Designing a minibinder against bacterial TsaE

TsaE is a bacterial protein that helps make threonylcarbamoyladenosine, a modified nucleoside of tRNA. The site studied here lay on its helices and adjoining loops, where nonpolar side chains sat among several glutamates and arginines. An 83-residue minibinder faced it with its second and third helices. All structures and effects described here came from a computational model and, though plausible, remain untested predictions.

Target sequence: MHLQLHTTSPEETEAYGARLARVLQPRTIVGLVGDLGAGKTCFVRGLATGLGIAPDEVHSPTFTLIAEYPGGRLPLYHIDLYRLEGAAIEELGLEEYLFGAGVSAIEWFRFLPSELMPEYMLVTIAFGAGDDERVLTFSARGERYEHILRALMSSRSSEET

Starting binder: LSPGMRRWIREAFEELDRIERLIRAGRLEEASRSQHALAKEVMDRAAASDDEAEHESFRRIWRKHVKVVRKLKEAQERQRAAQ

Folding the sequences together gives this model.
Amino acid sequence: MHLQLHTTSPEETEAYGARLARVLQPRTIVGLVGDLGAGKTCFVRGLATGLGIAPDEVHSPTFTLIAEYPGGRLPLYHIDLYRLEGAAIEELGLEEYLFGAGVSAIEWFRFLPSELMPEYMLVTIAFGAGDDERVLTFSARGERYEHILRALMSSRSSEET
Amino acid sequence: LSPGMRRWIREAFEELDRIERLIRAGRLEEASRSQHALAKEVMDRAAASDDEAEHESFRRIWRKHVKVVRKLKEAQERQRAAQ
């Protein structure tokens, strides 16, 4: 099950992150895939906003690997696997976040073996035709995440409250 | 932990051992199906639980599961390369 959307600005990409966050439940996994500069961290700022976390606090955790934001409706675990390439995944302690109470937003999700992640929401962010244009593809894996995606699709877009 | 949960945890570790034996035997498709079924059951139970002691057990299972999947992927790559 998947949904494809186009965005024309970073603000619109953030808005879709916020909409997804409003329908997320505890212990969810949001995988983010896209090239450098595609908007993965922008989308995560949107997730933070939708959880009630100050988006200005959200920075790419590429050098720190993991950042925790406990203050919203659900904790947000912002994980960036870019530097994992070639390293042993079992040494990262990811289970503390995956089996925690919050939302795990994982940039460079492709570096996780898909065999270990039977269920997740995948957000692929690709460049569009224009400089600020992006193509967002939401792919649900597992029945729990298909329910989440249907909830996202049912919400009215565009209005901020 | 409840006695039922302790039993299930033991069975999960035994299943991981069985999957490792399948990998060593070259029965990679069976190992793949079995590890996928276990991953789903662990994630389903984790999603349904607010019990921290249960979550600690799910983390322990996951840590071993990661190593088993790495062995499975390595074995699959060797089989592909041998073609």
């Amino acid at each position: 099950m998947h949904l494809q959307l186009h965005t024309t600005s970073p603000e619109e990409t953030e808005a879709y992150g916020a909409r997804l966050a409003r329908v997320l439940q505890p212990r969810t996994i949001v995988g983010l895939v896209g090239d450098l500069g595609a908007g993965k961290t922008c989308f995560v700022r949107g997730l933070a906003t939708g959880l009630g976390i100050a988006p200005d606090e959200v920075h790419s955790p590429t050098f720190t690997l993991i950042a925790e934001y406990p203050g919203g409706r659900l904790p947000l675990y912002h994980i960036d696997l870019y530097r994992l390439e070639g390293a042993a995944i079992e040494e990262l302690g990811l289970e503390e976040y995956l089996f925690g109470a919050g939302v795990s937003a994982i940039e460079w999700f492709r570096f996780l073996p898909s065999e270990l992640m039977p269920e997740y929401m995948l957000v692929t962010i690709a460049f569009g035709a224009g400089d600020d244009e992006r193509v967002l593809t939401f792919s649900a894996r597992g029945e729990r995440y298909e329910h989440i995606l249907r909830a996202l699709m049912s919400s009215r877009s565009s209005e901020e409250t | 932990l409840s006695p039922g949960m302790r039993r299930w945890i033991r069975e999960a570790f035994e299943e991981l051992d069985r999957i490792e034996r399948l990998i060593r035997a070259g029965r990679l498709e069976e190992a793949s199906r079995s590890q996928h079924a276990l991953a789903k059951e662990v994630m389903d139970r984790a999603a349904a639980s607010d019990d921290e002691a249960e979550h600690e057990s799910f983390r322990r299972i996951w840590r071993k599961h990661v190593k088993v999947v790495r062995k499975l992927k390595e074995a699959q790559e060797r089989q592909r390369a041998a073609q």

The starting binder served as the working design, and each step was made on, and compared with, the best design up to that point.

The first step was Trp62Arg, in the binder's third helix, where the tryptophan lay against the target's Glu95, Leu98, Phe99 and Leu116. With this mutation, the predicted hold on the target loosened sharply. The model could no longer place the binder reliably, so no new contacts could be assigned. A charged side chain was probably a poor substitute for a ring in such nonpolar surroundings. Trp62 was kept.

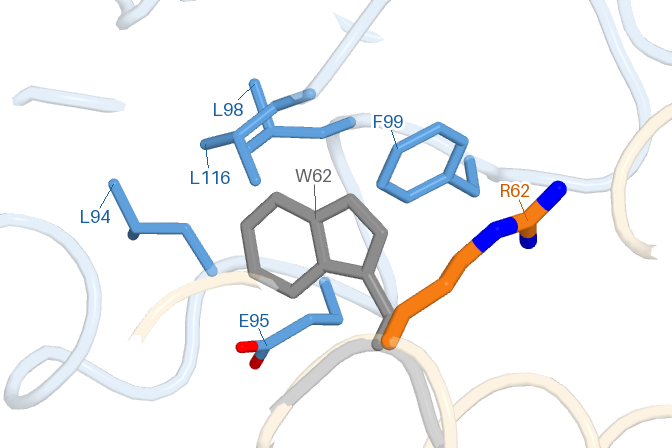
Trp62Arg near the target's Leu94, Glu95, Leu98, Phe99 and Leu116, with the old side chain gray, the new one orange and target residues blue. Only one of the repeated predictions is pictured each time, with dashes for its possible hydrogen bonds; the text follows the consensus of the predictions, so the two can differ.

Next came Arg63Tyr, at a neighboring binder residue that formed a salt bridge with the target's Glu95. The variant's modelled grip was looser than before. The tyrosine rested on the target's Glu90 instead, and the binder's Arg59 lost its hydrogen bond to the backbone of the target's Phe99. A neutral ring apparently could not replace a positive charge on this acidic surface, and the arginine stayed.

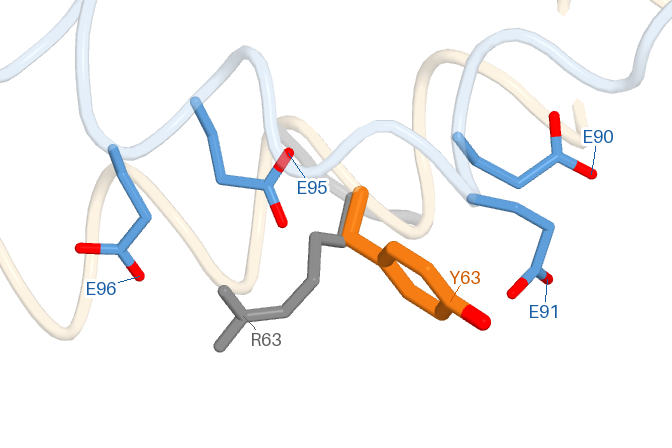
Arg63Tyr with the target's Glu90, Glu91, Glu95 and Glu96.

Ala46Lys, in the second helix, replaced a small residue that touched the target's Phe99. The takeaway was that predicted binding deteriorated. The lysine still met Phe99, but the binder shifted: its Val42 left Phe99, and its Ala47 moved from the target's Arg144 to Arg27. Although other contacts formed, the long, charged side chain seemed to fit badly here, and the mutation was dropped.

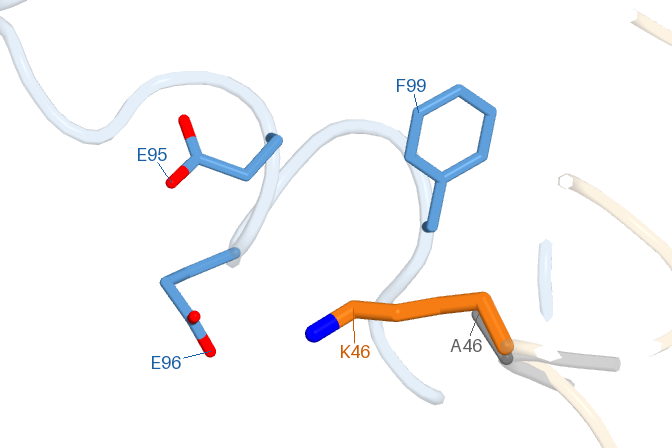
Ala46Lys with the target's Glu95, Glu96 and Phe99, the old binder superimposed on the new pose.

Phe58Leu changed a third-helix residue that also leaned on the target's Phe99. With leucine there, the computed hold weakened. The smaller side chain only grazed Phe99, and hydrogen bonds were lost from the binder's His55 to the target's Arg27 and from Arg59 to the Phe99 backbone. Nonpolar character alone was evidently insufficient without the reach of a ring. Phe58 remained.

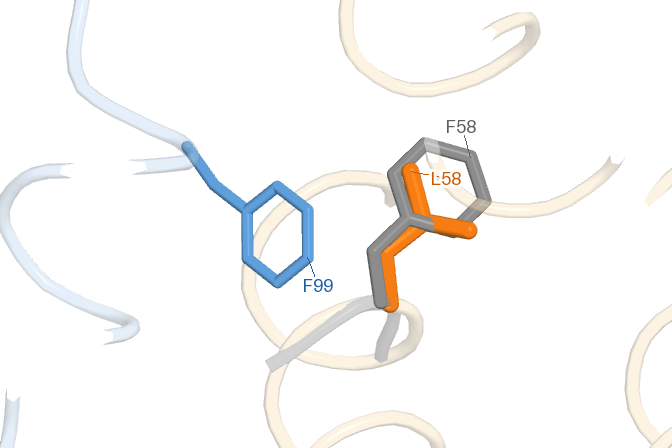
Phe58Leu beside the target's Phe99.

Gln35Met altered a second-helix residue lying against the target's Glu115. This variant's grip was predicted to be tighter than before. The methionine kept that contact, while the binder's Ser32 gained a hydrogen bond to Glu115 and its His36 reached the target's Pro118. Methionine may have settled better along the glutamate's carbon chain, drawing this part of the helix closer. The variant became the working design.

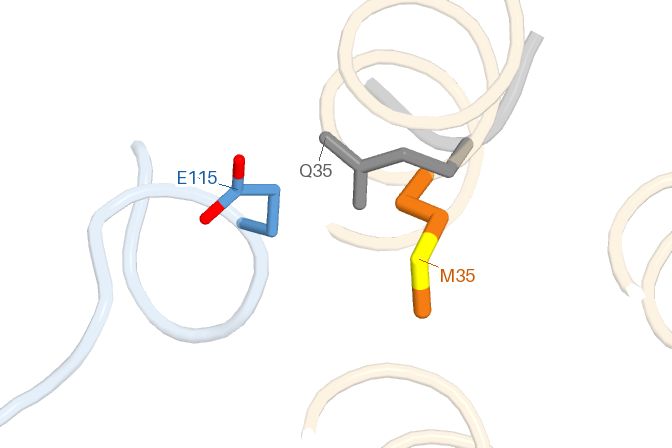
Gln35Met beside the target's Glu115.

The following step combined Lys40Gln and Arg63Asn. The binder's Lys40 had a salt bridge to the target's Glu119, and Arg63 now bridged to both Glu95 and Glu96. The predicted result was a deterioration in binding. Gln40 touched the target's Pro118 and hydrogen-bonded to Glu119, Asn63 hydrogen-bonded to Glu95, and Arg59 again lost its bond to the target's backbone. Trading charge pairs for neutral hydrogen bonds was the likely cost, though this step could not apportion it. Neither mutation was kept.

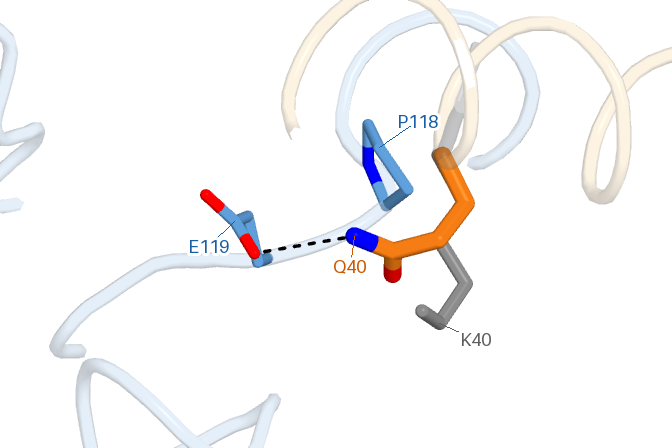
Lys40Gln with the target's Pro118 and Glu119.

Arg63Met put an uncharged chain of similar length in place of the arginine paired with the target's Glu95 and Glu96. The binder's hold loosened in the model. Methionine still lay against Glu95, but the salt bridges disappeared, along with the Arg59 bond to the target's backbone and the His36 contact with Pro118. Length without charge appeared inadequate, and Arg63 was retained.

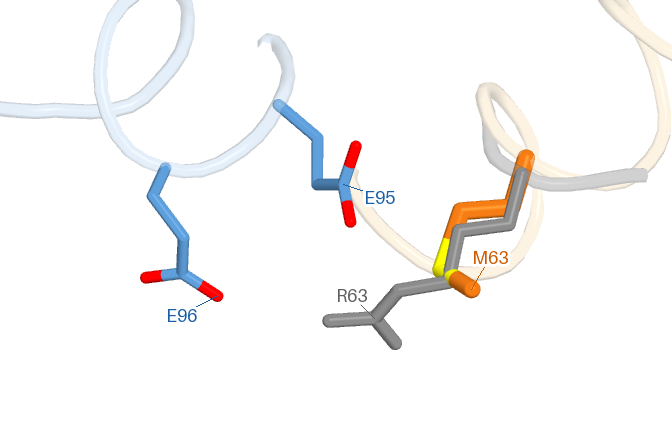
Arg63Met with the target's Glu95 and Glu96.

Trp62Phe reduced the binder ring that now touched the target's Leu94, Glu95, Leu98, Phe99 and Leu116. The variant's computed grip was neither clearly tighter nor looser. Phenylalanine reached all the same residues. Set beside the arginine result, this suggested that the position needed nonpolar bulk, which either ring could supply. The working design kept tryptophan.

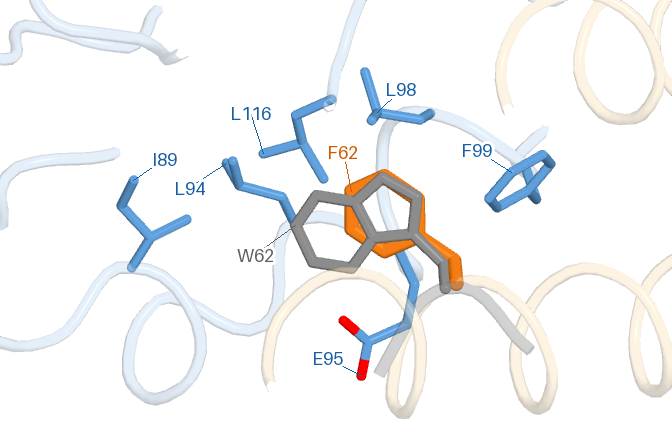
Trp62Phe among the target's Ile89, Leu94, Glu95, Leu98, Phe99 and Leu116.

Arg63Asn was then made alone, again replacing the partner of the target's Glu95 and Glu96. Here predicted binding deteriorated. Asparagine hydrogen-bonded to Glu95, but Arg59 lost its bond to the target's backbone, as it had with every replacement at position 63. Arg63 therefore seemed to supply charge and also to steady its neighbor. The mutation was discarded; it could by itself explain the earlier paired loss, leaving the effect of Lys40Gln uncertain.

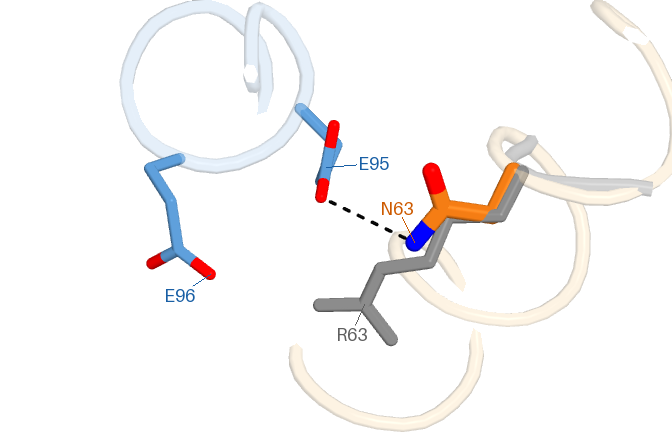
Arg63Asn with the target's Glu95 and Glu96.

His36Thr and Lys73Glu were made together. The binder's His36 touched the target's Ser114 and Pro118, while Lys73, in the third helix, touched Pro113 and formed a salt bridge with Glu115. With both mutations, the predicted hold was essentially unchanged. Both new side chains made only glancing contact, and the salt bridges from positions 73 and 40 were gone. These may have been exposed interactions worth little in competition with water. The pair was not adopted.

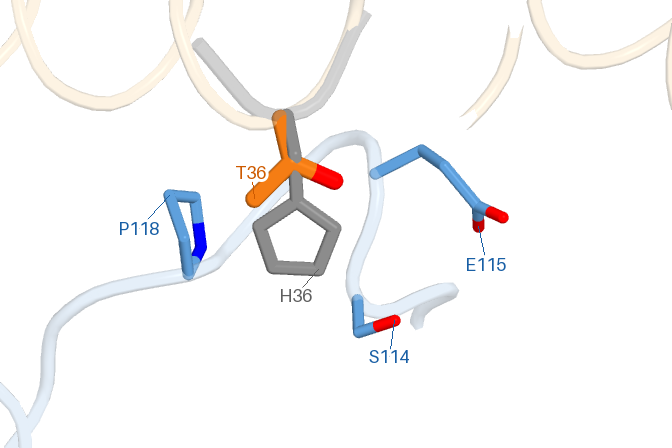
His36Thr with the target's Ser114, Glu115 and Pro118.

Another step paired Ala39Met with His55Phe. The binder's Ala39 sat against the target's Pro118, and His55 lay on Arg27 and hydrogen-bonded to the Phe99 backbone. The variant's modelled grip was tighter than before. Met39 stayed on Pro118 and Phe55 on Arg27, although the histidine's hydrogen bond and a salt bridge from the binder's Asp50 to Arg27 were lost. Better nonpolar packing plausibly outweighed these losses, but neither mutation could be credited from this step alone. Both entered the working design.

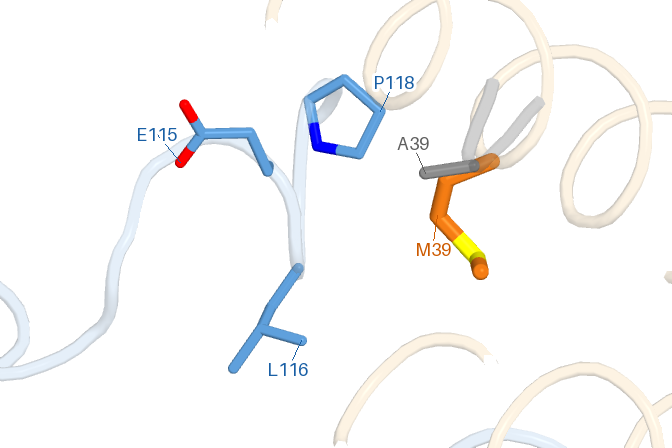
Ala39Met with the target's Glu115, Leu116 and Pro118.

Phe55Tyr and Arg59His followed. The binder's Phe55 rested on the target's Arg27, while Arg59 touched Glu95 and Phe99, paired with Glu96 and bonded to the Phe99 backbone. The model indicated that binding deteriorated. Tyr55 exchanged packing for a hydrogen bond to Arg27. His59 touched Glu95, Glu96 and Phe99 without the arginine's polar bonds, and Arg63 lost its bridge to Glu96. Weaker pairing with the glutamates was one likely cause, though the tyrosine may have contributed. Both were set aside.

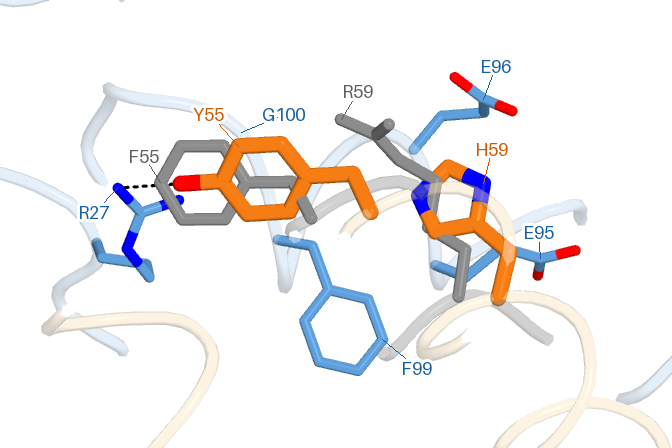
Arg59His and Phe55Tyr with the target's Arg27, Glu95, Glu96, Phe99 and Gly100.

Phe58Tyr added a hydroxyl to the binder ring resting on the target's Phe99. With it, the computed hold stayed about the same. Tyrosine preserved the contact that leucine had nearly lost, consistent with a need for an aromatic ring. Phenylalanine was kept.

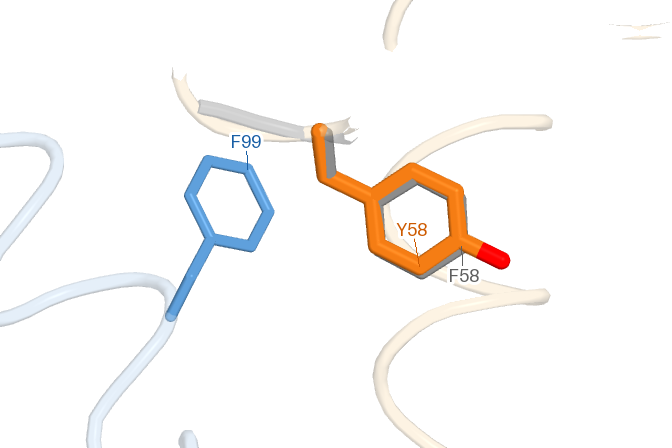
Phe58Tyr beside the target's Phe99.

Met39Val shortened the binder side chain lying on the target's Pro118. The variant's predicted grip was no tighter or looser than before. Valine still touched the proline, although the binder's His36 no longer did. Methionine's length thus seemed dispensable, but with no gain the working design stood.

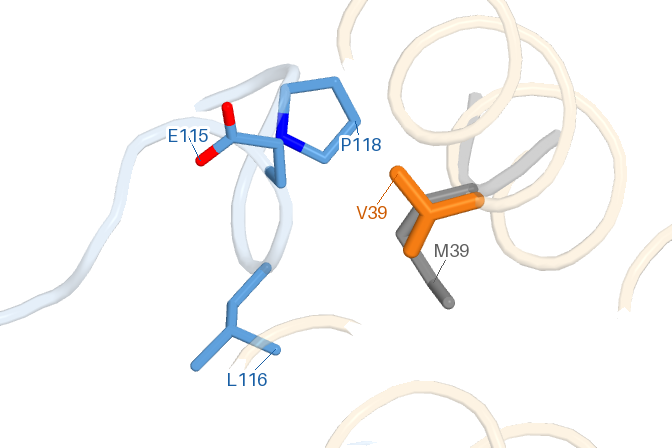
Met39Val with the target's Glu115, Leu116 and Pro118.

Met39Ala and Phe55Leu together changed the binder residues touching the target's Pro118 and Arg27, respectively. The takeaway was that predicted binding held steady. Both contacts persisted, and the binder's Arg59 and Glu56 drew nearer the target's Glu96, the latter bringing like charges together. Since alanine could return at 39 without evident cost, the earlier gain probably came mainly from a nonpolar residue replacing His55. Met39 and Phe55 stayed.

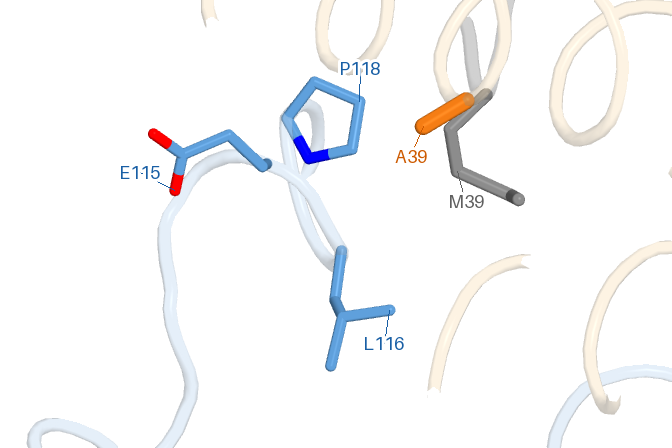
Met39Ala with the target's Glu115, Leu116 and Pro118.

His65Ala trimmed a third-helix residue that lay against the target's Leu116. With this mutation, the modelled hold tightened. Alanine scarcely reached Leu116; the binder's Lys40 gained contact with Pro118, while His36 parted from the target's Ser114 and Val69 from Glu115. These changes did not explain the gain, though removing a polar ring beside a leucine may have relieved an awkward fit. The variant became the working design.

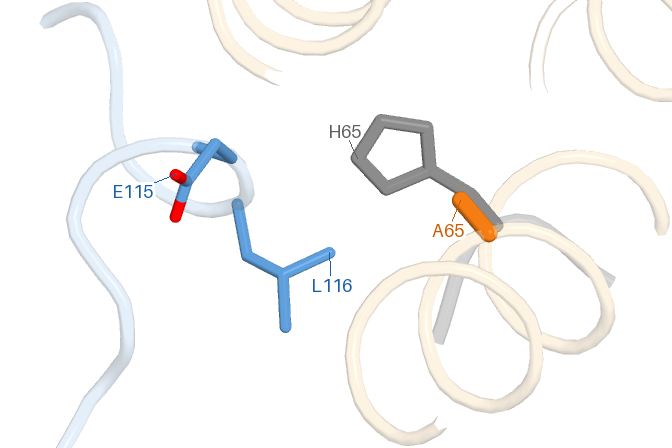
His65Ala with the target's Glu115 and Leu116.

Met43Phe placed a ring in the second helix, where methionine touched the target's Pro118. The variant's expected grip was much as before. Phenylalanine reached the target's Leu98 and Phe99 as well as Pro118, while the binder's Trp62 gained contact with Leu94 and lost it with Met117. The packing appeared to be redistributed without net benefit, and Met43 was retained.

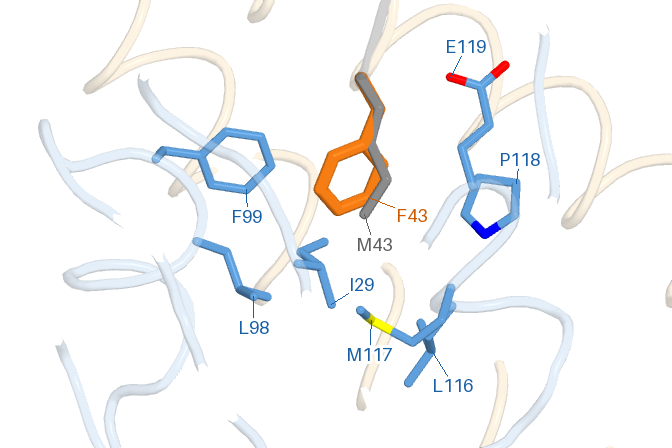
Met43Phe among the target's Ile29, Leu98, Phe99, Leu116, Met117, Pro118 and Glu119.

The best design overall carried Gln35Met, Ala39Met, His55Phe and His65Ala. It was predicted to bind far better than the starting binder, with a confidently modelled interface.

Final binder: LSPGMRRWIREAFEELDRIERLIRAGRLEEASRSMHALMKEVMDRAAASDDEAEFESFRRIWRKAVKVVRKLKEAQERQRAAQ

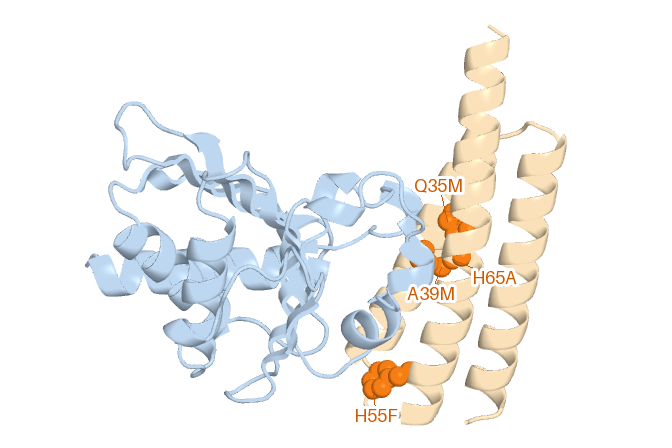
The final complex, with the target pale blue, the binder pale orange and side chains differing from the start shown as orange spheres.

The predictions favored a binder that covered the target's Leu98, Phe99 and Leu116 with aromatic side chains: tryptophan or phenylalanine at binder position 62, and phenylalanine or tyrosine at 58. Beside these, they favored arginine at 63, and probably at 59, to pair with the target's Glu95 and Glu96. Around this center they preferred methionine at 35 against the target's Glu115, apparently a nonpolar residue at 55 against Arg27, and alanine at 46 and 65. Positions 39 and 43, over the target's Pro118, accepted each nonpolar side chain tried, and the outlying contacts of 36 and 73 seemed to matter little. The changes to avoid, by the same predictions, were a charged side chain at 62 or 46, loss of the ring at 58, and a neutral replacement for Arg63.